Side-chain recognition between a minibinder and a MarR family regulator

The target was a MarR family winged helix-turn-helix transcriptional regulator from Paenibacillus: MEKEFRPYNITRSQWIAMYYIYTHKSMTQRELAEELSIKEPSVVRLLQKLEAEGYLLRSIDDTDKRMKQIQLSDLGTQVCLKLLPIAEKFKQDTIAGISQDDLHTFESVLQRMVDNTRK

The starting minibinder had the sequence: PPRRRRREEDDDDDALEEFYEDLMDTLFLVVMELADERRRAADNDDGAGAAAAEARSKRLMRALFRFDDLIEEFFEELRAD

The predicted pose of the binder on its target:
Amino acid sequence: MEKEFRPYNITRSQWIAMYYIYTHKSMTQRELAEELSIKEPSVVRLLQKLEAEGYLLRSIDDTDKRMKQIQLSDLGTQVCLKLLPIAEKFKQDTIAGISQDDLHTFESVLQRMVDNTRK
Amino acid sequence: PPRRRRREEDDDDDALEEFYEDLMDTLFLVVMELADERRRAADNDDGAGAAAAEARSKRLMRALFRFDDLIEEFFEELRAD
């Protein structure tokens, strides 16, 4: 996936954030942090990088300035639309021949290893 | 910084970085796919079991993002040398 991101100067984390913003049409910074399961300072860093690349718009809602919404710019949306089929193919190739039961087992084992590092 | 012969070391470091990038891509894909599957199925289940599974998935996503950041920092430092 990285060589597919390189022309657009984005990382995996930035792509994942763009994916969630695109699928929700727009969302607040807190909502994105919740969907990604990361702390808000990390979301702020991702959003700053996306904004610097021109992929992000912040809401300018004159009727309710207390609501901060983020959404993809037209350019960010175009990038997302180009990358979506590529990402879907990469996913299918990566999990090819692996059953859903095996994927669930892999996730469970990975979770147990993460839990062990926190004891 | 000291001058180094970089051609073969750069190729080895690039291969190692590519391996870790592929590994992280795989881990995120599996965890995100299974989380999406749970969301699609959540309309019909008891709340306790589904909530526990979602909480575990969220903890795992958080750990993956932390690892991804650390790996990126490591290779950035390696390239700066």
């Amino acid at each position: 996936m990285e060589k597919e991101f390189r022309p657009y100067n984005i990382t995996r984390s930035q792509w994942i954030a763009m994916y969630y913003i695109y699928t929700h049409k727009s969302m607040t910074q807190r909502e994105l942090a919740e969907e990604l399961s990361i702390k808000e300072p990390s979301v702020v860093r991702l959003l700053q990088k996306l904004e610097a690349e021109g992929y992000l718009l912040r809401s300018i809602d004159d009727t309710d300035k207390r609501m901060k919404q983020i959404q993809l710019s037209d350019l960010g949306t175009q990038v997302c639309l180009k990358l979506l089929p590529i990402a879907e193919k990469f996913k299918q190739d990566t999990i090819a021949g692996i059953s859903q039961d095996d994927l669930h087992t892999f996730e469970s084992v990975l979770q147990r290893m993460v839990d062990n590092t926190r004891k | 910084p000291p001058r180094r012969r970089r051609r073969e070391e750069d190729d080895d470091d690039d291969a190692l970085e590519e391996f870790y990038e592929d590994l992280m891509d795989t881990l995120f894909l599996v965890v995100m796919e299974l989380a999406d599957e749970r969301r699609r199925a959540a309309d019909n289940d008891d709340g306790a079991g589904a909530a526990a599974a979602e909480a575990r998935s969220k903890r795992l996503m958080r750990a993956l993002f932390r690892f991804d950041d650390l790996i990126e920092e490591f290779f950035e430092e390696l390239r700066a040398d």

The binder presented two helices to the site. The first lay against a largely nonpolar stretch of the target, including Phe90, Leu103, Phe106 and Leu110, while the second reached target Ile16, Leu36, Ile38 and Val114. Acidic binder residues paired with the target's Arg12 and Lys91. However plausible they seem, the structures and binding effects described here were computed, and none was measured. Each mutant carried replacements in the binder and was compared with the parent sequence, the best design up to that point.

1. E33D+K58R. Binder Glu33 formed a salt bridge with target Lys91, and Lys58 grazed target Glu34 and Ser37. The mutant was predicted to be about as good a binder as the parent sequence, which was retained. Asp33 kept the bridge, and Arg58 hydrogen-bonded to the backbone of Ser37. A shorter acid apparently sufficed to reach the lysine.

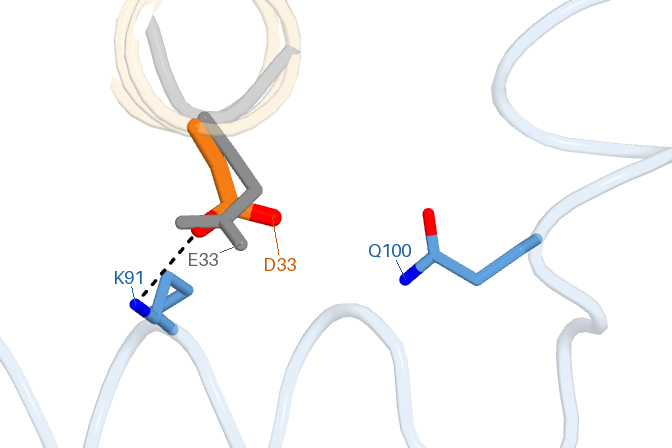
E33D near target Lys91 and Gln100, with the old side chain gray, the new one orange and target residues blue. Only one of the repeated predictions is pictured each time, with dashes for its possible hydrogen bonds; the text goes by what most predictions agree on, which may be fewer bonds.

2. D69K+E72D. Neither Asp69 nor Glu72, on the binder's second helix, had a steady partner on the target. Binding was expected to be on par with the parent sequence, and the replacements were set aside. The new residues also stayed out of contact, which probably explained why even a charge reversal mattered little.

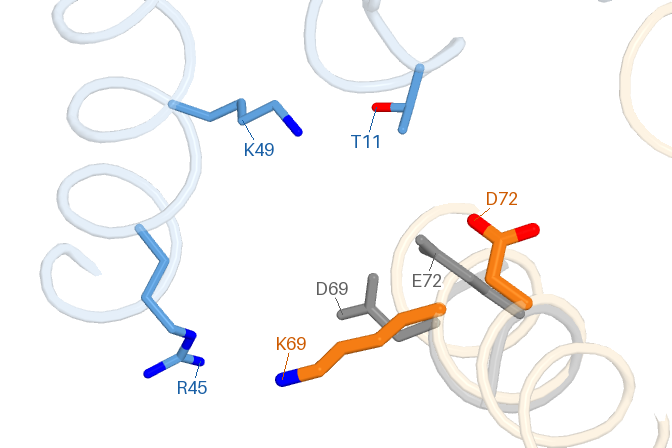
D69K+E72D with target Thr11, Arg45 and Lys49.

3. F28S+R59F. Binder Phe28 rested against target Arg12 and Ile16, and Arg59 paired with target Asp115. Predicted binding remained comparable, so the parent sequence stood. Ser28 touched only Arg12, while Phe59 traded the salt bridge for contact with target Gln111 and Val114. Surface gained on one helix may have offset surface lost on the other.

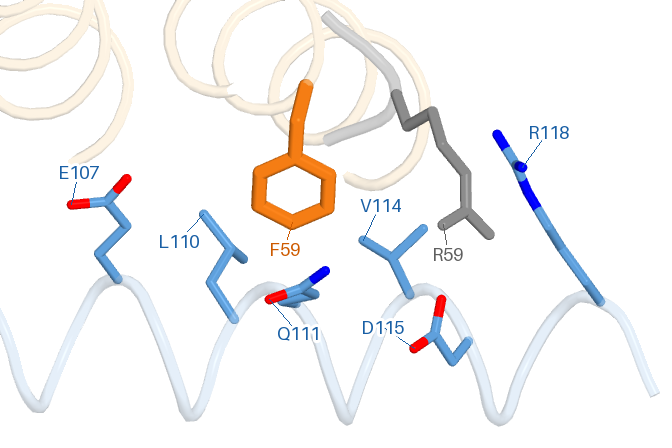
R59F with target Gln111, Val114 and Asp115.

4. T26I+L70I. Binder Thr26 lay against target Thr94, whereas Leu70 had no lasting contact. The pair was predicted to enhance affinity and became the parent sequence. Ile26 still met Thr94, Ile70 remained away from the target, and binder Asp36 gained a hydrogen bond to target Tyr19. Isoleucine keeps threonine's branching without its hydroxyl and may have suited the nonpolar surroundings, but neither replacement was tested alone.

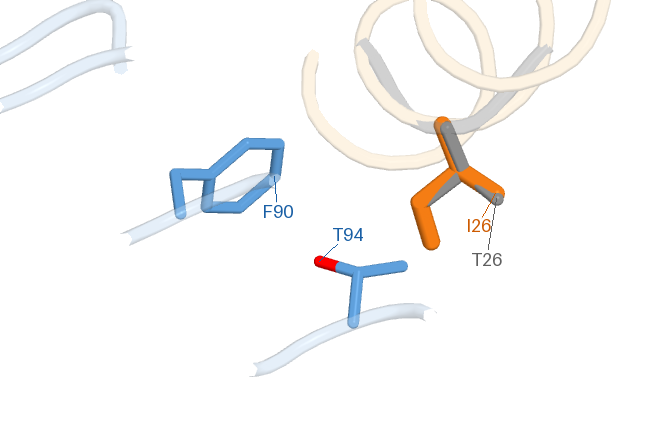
T26I with target Phe90 and Thr94.

5. L29Y+L60F. Binder Leu29 nestled against target Phe90, Lys91 and Thr94, and Leu60 against target Glu107, Leu110 and Gln111. The mutant was modelled as a worse binder than the parent sequence and was dropped. It could not be placed reliably on the target. One or both rings may have been too bulky for the space a leucine had filled.

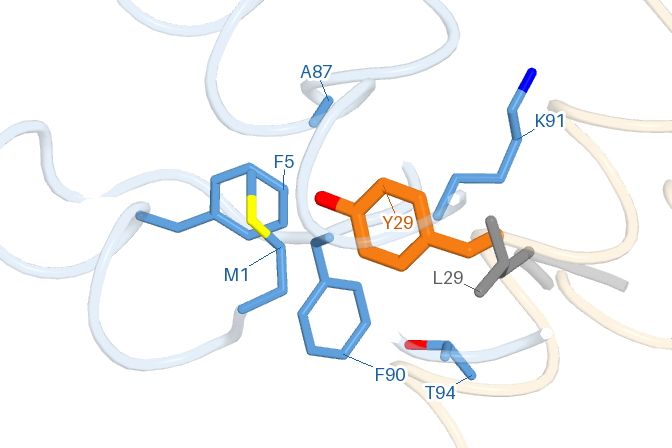
L29Y with target Phe90, Lys91 and Thr94.

6. M24Y+L34Q. Binder Met24 only brushed target Arg12, while Leu34 contacted target Leu103, His104 and Glu107. Far weaker binding was expected, and the parent sequence was kept. No dependable arrangement of the complex emerged. A polar amide may have been a poor neighbor for Leu103, although the larger ring at binder position 24 could also have interfered.

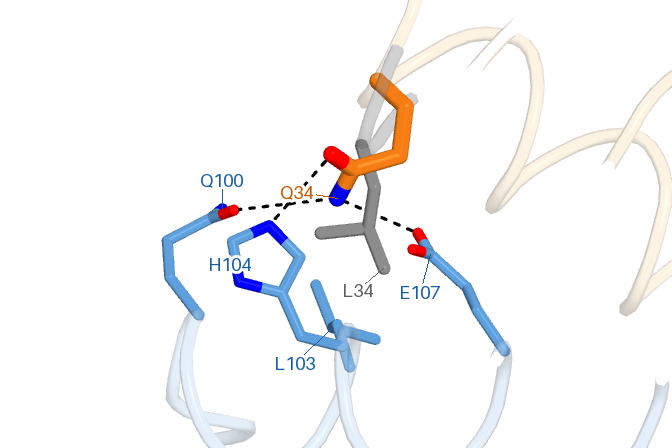
L34Q with target Leu103, His104 and Glu107.

7. E33S+D68Y. Binder Glu33 paired with target Lys91, and Asp68 both bridged to target Arg12 and hydrogen-bonded to Ser13. Predicted binding deteriorated sharply, and the mutant was discarded. Its position on the target was uncertain. Neither serine nor tyrosine can replace a carboxylate's charge, so the binder had plausibly lost an anchor on each helix.

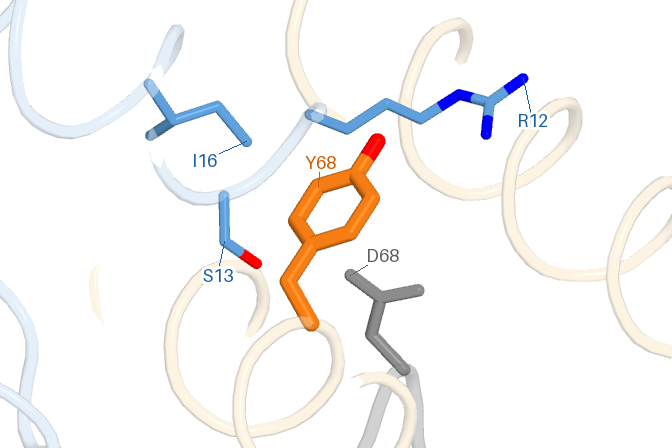
D68Y with target Arg12, Ser13 and Ile16.

8. L29A+F65M. Binder Leu29 touched target Phe90, Lys91 and Thr94, and Phe65 sat among target Ser13, Ile16, Leu36 and Ile38. The pair was predicted to roughly preserve affinity and was not adopted. Ala29 kept the leucine's partners, suggesting that the helix ran close enough for a methyl group to serve. Met65 retained only Ser13 and Ile38, but binder Met61 now met target Leu36, perhaps compensating.

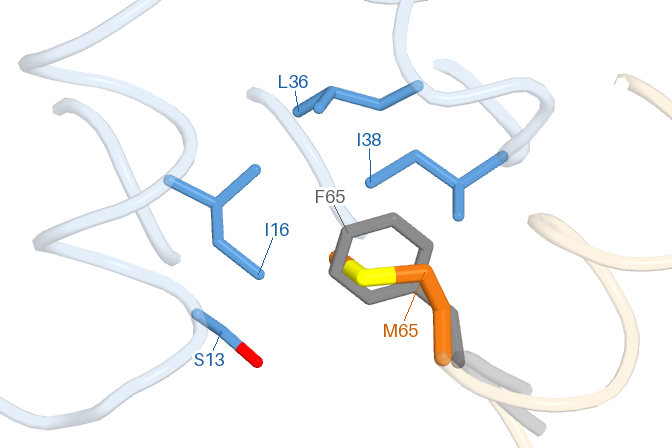
F65M with target Ser13, Ile16, Leu36 and Ile38.

9. D25K+E33Q. Binder Asp25 formed a salt bridge with target Arg12 and lay near Met1, Glu2 and Phe90, while Glu33 paired with target Lys91. The mutant was computed to be a far worse binder, leaving the parent sequence in place. No trustworthy binding mode was found. Lysine would be expected to repel Arg12, and glutamine lacks the charge that Asp33 had preserved, so either could have been responsible.

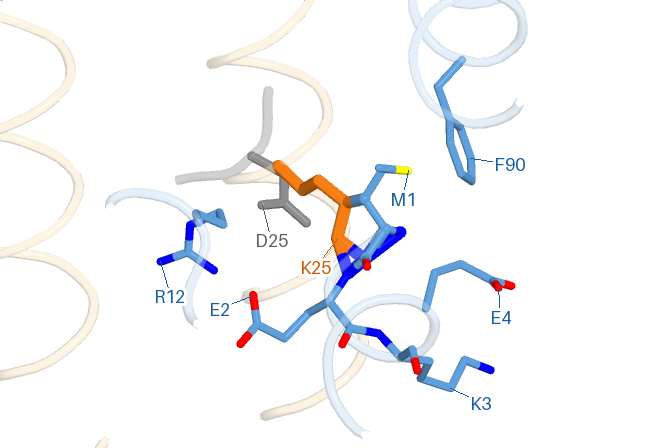
D25K with target Met1, Glu2, Arg12 and Phe90.

10. L34D+A63L. Binder Leu34 rested against target Leu103, His104 and Glu107, and Ala63 against target Val114. Weaker binding was expected, and the mutant was set aside. The binder shifted, with Asp34 out of steady contact and Leu63 meeting target Leu110, Gln111 and Val114. An acid near Glu107, extra bulk at binder position 63, or both may have displaced it.

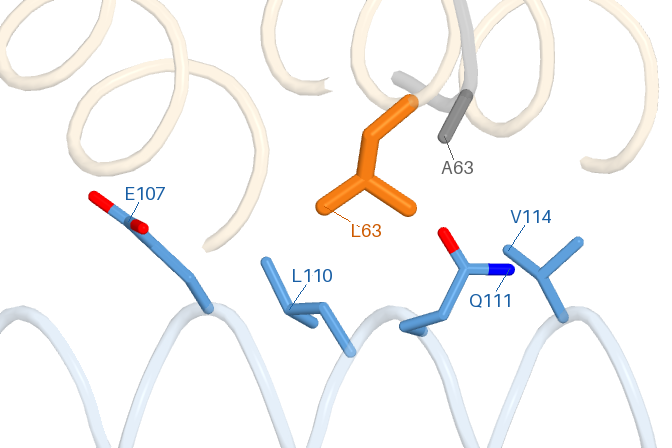
A63L with target Leu110, Gln111 and Val114, the old binder being laid onto the new pose.

11. L29I+D36T. Binder Leu29 contacted target Phe90, Lys91 and Thr94, and Asp36 hydrogen-bonded to target Tyr19. Modelled binding remained comparable, and the parent sequence was unchanged. Ile29 kept Phe90 and Lys91, while Thr36 had no steady partner. The bond to Tyr19 therefore seemed dispensable, and position 29 seemed to accept different aliphatic shapes.

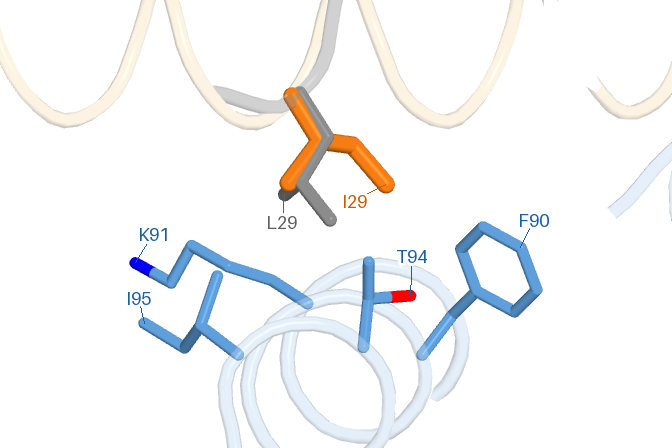
L29I with target Phe90, Lys91, Thr94 and Ile95.

12. R38Y+E54R. Binder Arg38 formed a salt bridge with target Glu107, and Glu54 had no stable contact. The pair was predicted to enhance affinity and was carried forward. Tyr38 both hydrogen-bonded to Glu107 and lay against it, while Arg54 found no steady partner in this model. Binder Phe28 also reached target Phe5 and Trp15. A ring offering surface as well as a hydroxyl may have suited the glutamate, though the charge reversal could also have contributed.

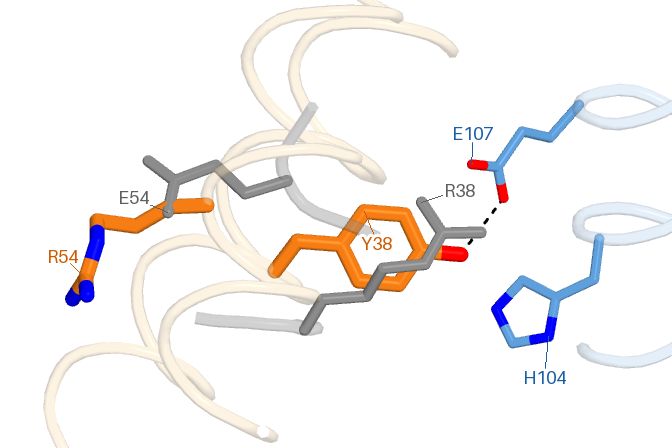
R38Y+E54R with target His104 and Glu107.

13. F28W+F65Y. Binder Phe28 now touched target Met1, Phe5, Arg12, Trp15 and Ile16, and Phe65 touched target Ser13, Ile16, Leu36 and Ile38. The mutant was predicted to be a worse binder than the parent sequence and was rejected. Trp28 kept only Arg12 and Ile16, and Tyr65 only Ser13 and Ile38. Both larger side chains reached less of the target, suggesting a poorer fit.

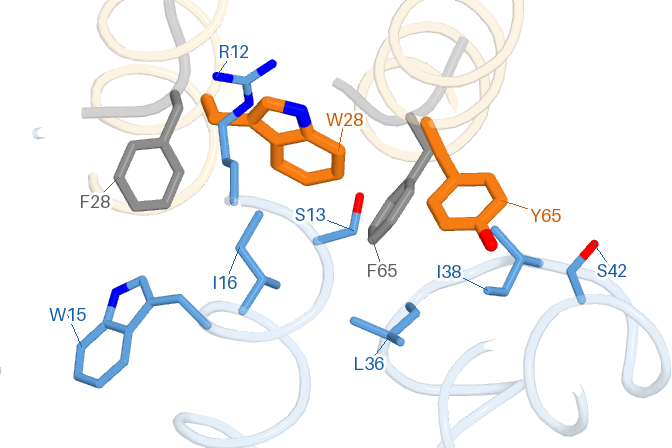
F28W+F65Y with target Arg12, Ser13, Trp15, Ile16, Leu36 and Ile38.

14. A63I+F65T. Binder Ala63 lay against target Leu110, and Phe65 occupied the patch around target Ile16, Leu36 and Ile38. Much weaker binding was expected, so the parent sequence was retained. Ile63 met target Gln111 instead, and Thr65 made only a hydrogen bond to the backbone of Leu36. Threonine was probably too small and polar to cover the patch, and isoleucine may have added crowding.

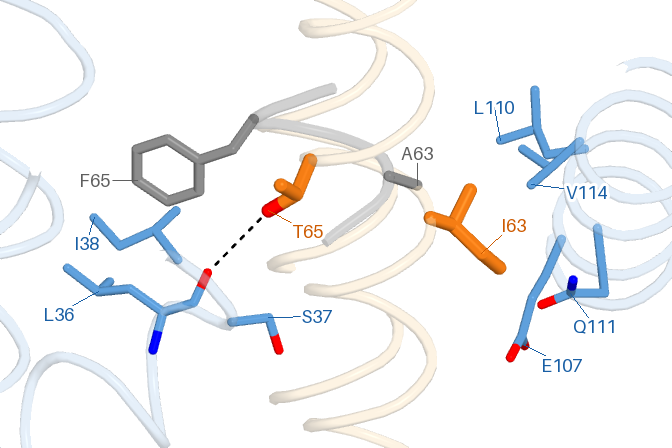
A63I+F65T with target Leu36, Ile38, Leu110 and Gln111.

15. V30Y+A63I. Binder Val30 contacted target Phe106, and Ala63 contacted target Leu110. Computed binding deteriorated greatly, and the mutant was dropped. Tyr30 met target Leu103 instead, while Ile63 spread across target Leu110, Gln111 and Val114. The broader contact did not explain the loss. Every enlargement of Ala63 had accompanied a predicted decline, hinting at limited room, but always alongside another replacement.

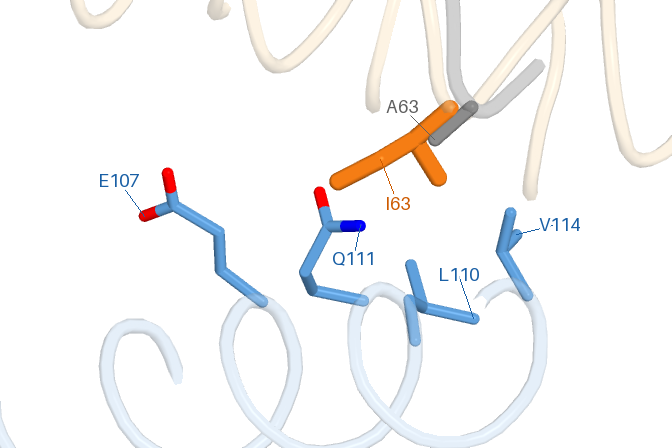
A63I with target Leu110, Gln111 and Val114.

16. F28Y+L29A. Binder Phe28 lay among target Met1, Phe5, Arg12, Trp15 and Ile16, and Leu29 touched target Phe90 and Lys91. The pair was predicted to enhance affinity and became the parent sequence. Tyr28 lost Phe5 but added a hydrogen bond to Trp15. Ala29 kept its partners and reached target Thr94, as did binder Ile26. The new bond and a closer seating of the helix may have acted together, since L29A had brought no evident gain when paired with F65M.

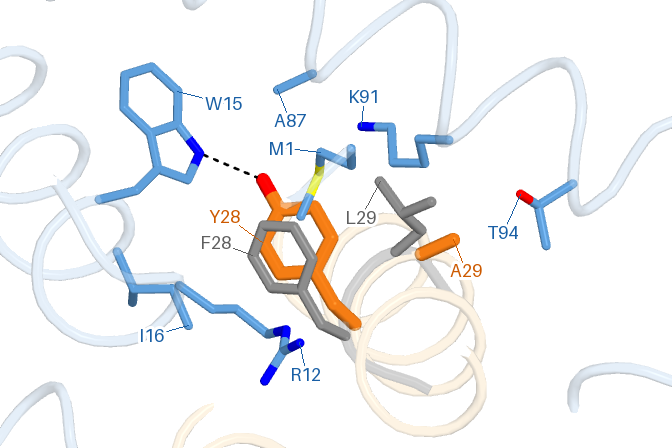
F28Y+L29A with target Arg12, Trp15, Ile16, Lys91 and Thr94.

17. E21L+F65Y. Binder Glu21 lay near target Glu2 and held target Arg12 by a salt bridge and a backbone hydrogen bond. Phe65 sat among target Ser13, Ile16, Leu36 and Ile38. The mutant was modelled as a worse binder and was not kept. Leu21 retained only the backbone bond, while Tyr65 kept the phenylalanine's partners and hydrogen-bonded to the backbone of Ser13. The lost salt bridge was a plausible cause, although both mutants containing Tyr65 had fared worse.

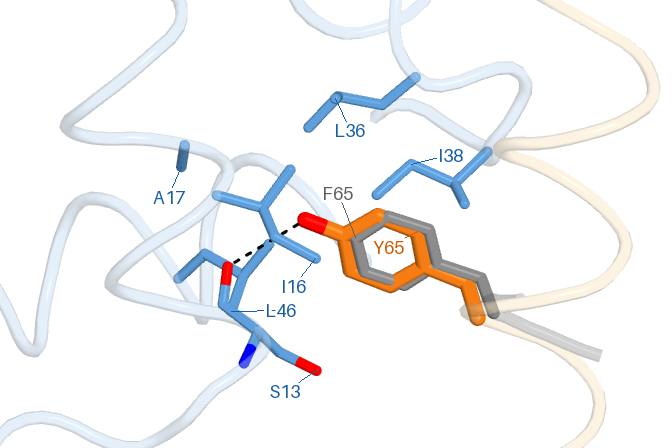
F65Y with target Ser13, Ile16, Leu36 and Ile38.

The best design overall was mutant 16, which carried T26I+F28Y+L29A+R38Y+E54R+L70I and was predicted to bind far better than the starting binder. In its confidently modelled interface, binder Arg54 also formed a salt bridge with target Glu35. Its sequence was: PPRRRRREEDDDDDALEEFYEDLMDILYAVVMELADEYRRAADNDDGAGAAAARARSKRLMRALFRFDDIIEEFFEELRAD

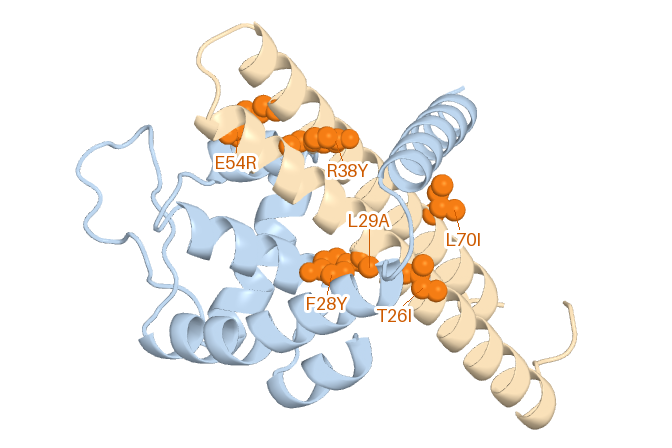
The whole final complex, with the target pale blue, the binder pale orange and side chains that differ from the start as orange spheres.

Taken together, the predictions favored acids facing the target's basic residues: binder Glu21, Asp25 and Asp68 around Arg12, and glutamate or aspartate at position 33 opposite Lys91. They favored nonpolar cover from binder Ile26 at target Thr94, Val30 at Phe106, Leu34 at Leu103, and Phe65 at Ile16, Leu36 and Ile38, where methionine was also tolerated. Tyrosine was preferred at binder positions 28 and 38, where it could both touch and hydrogen-bond to target Trp15 and Glu107, respectively. Alanine suited binder positions 29 and 63, facing target Phe90 and Leu110.

The predictions disfavored removing those acids, making position 34 polar, placing tyrosine or threonine at 65 or tryptophan at 28, and adding bulk at 29, 30, 60 or 63. Because the replacements came in pairs, each of these preferences remained an inference rather than an isolated effect.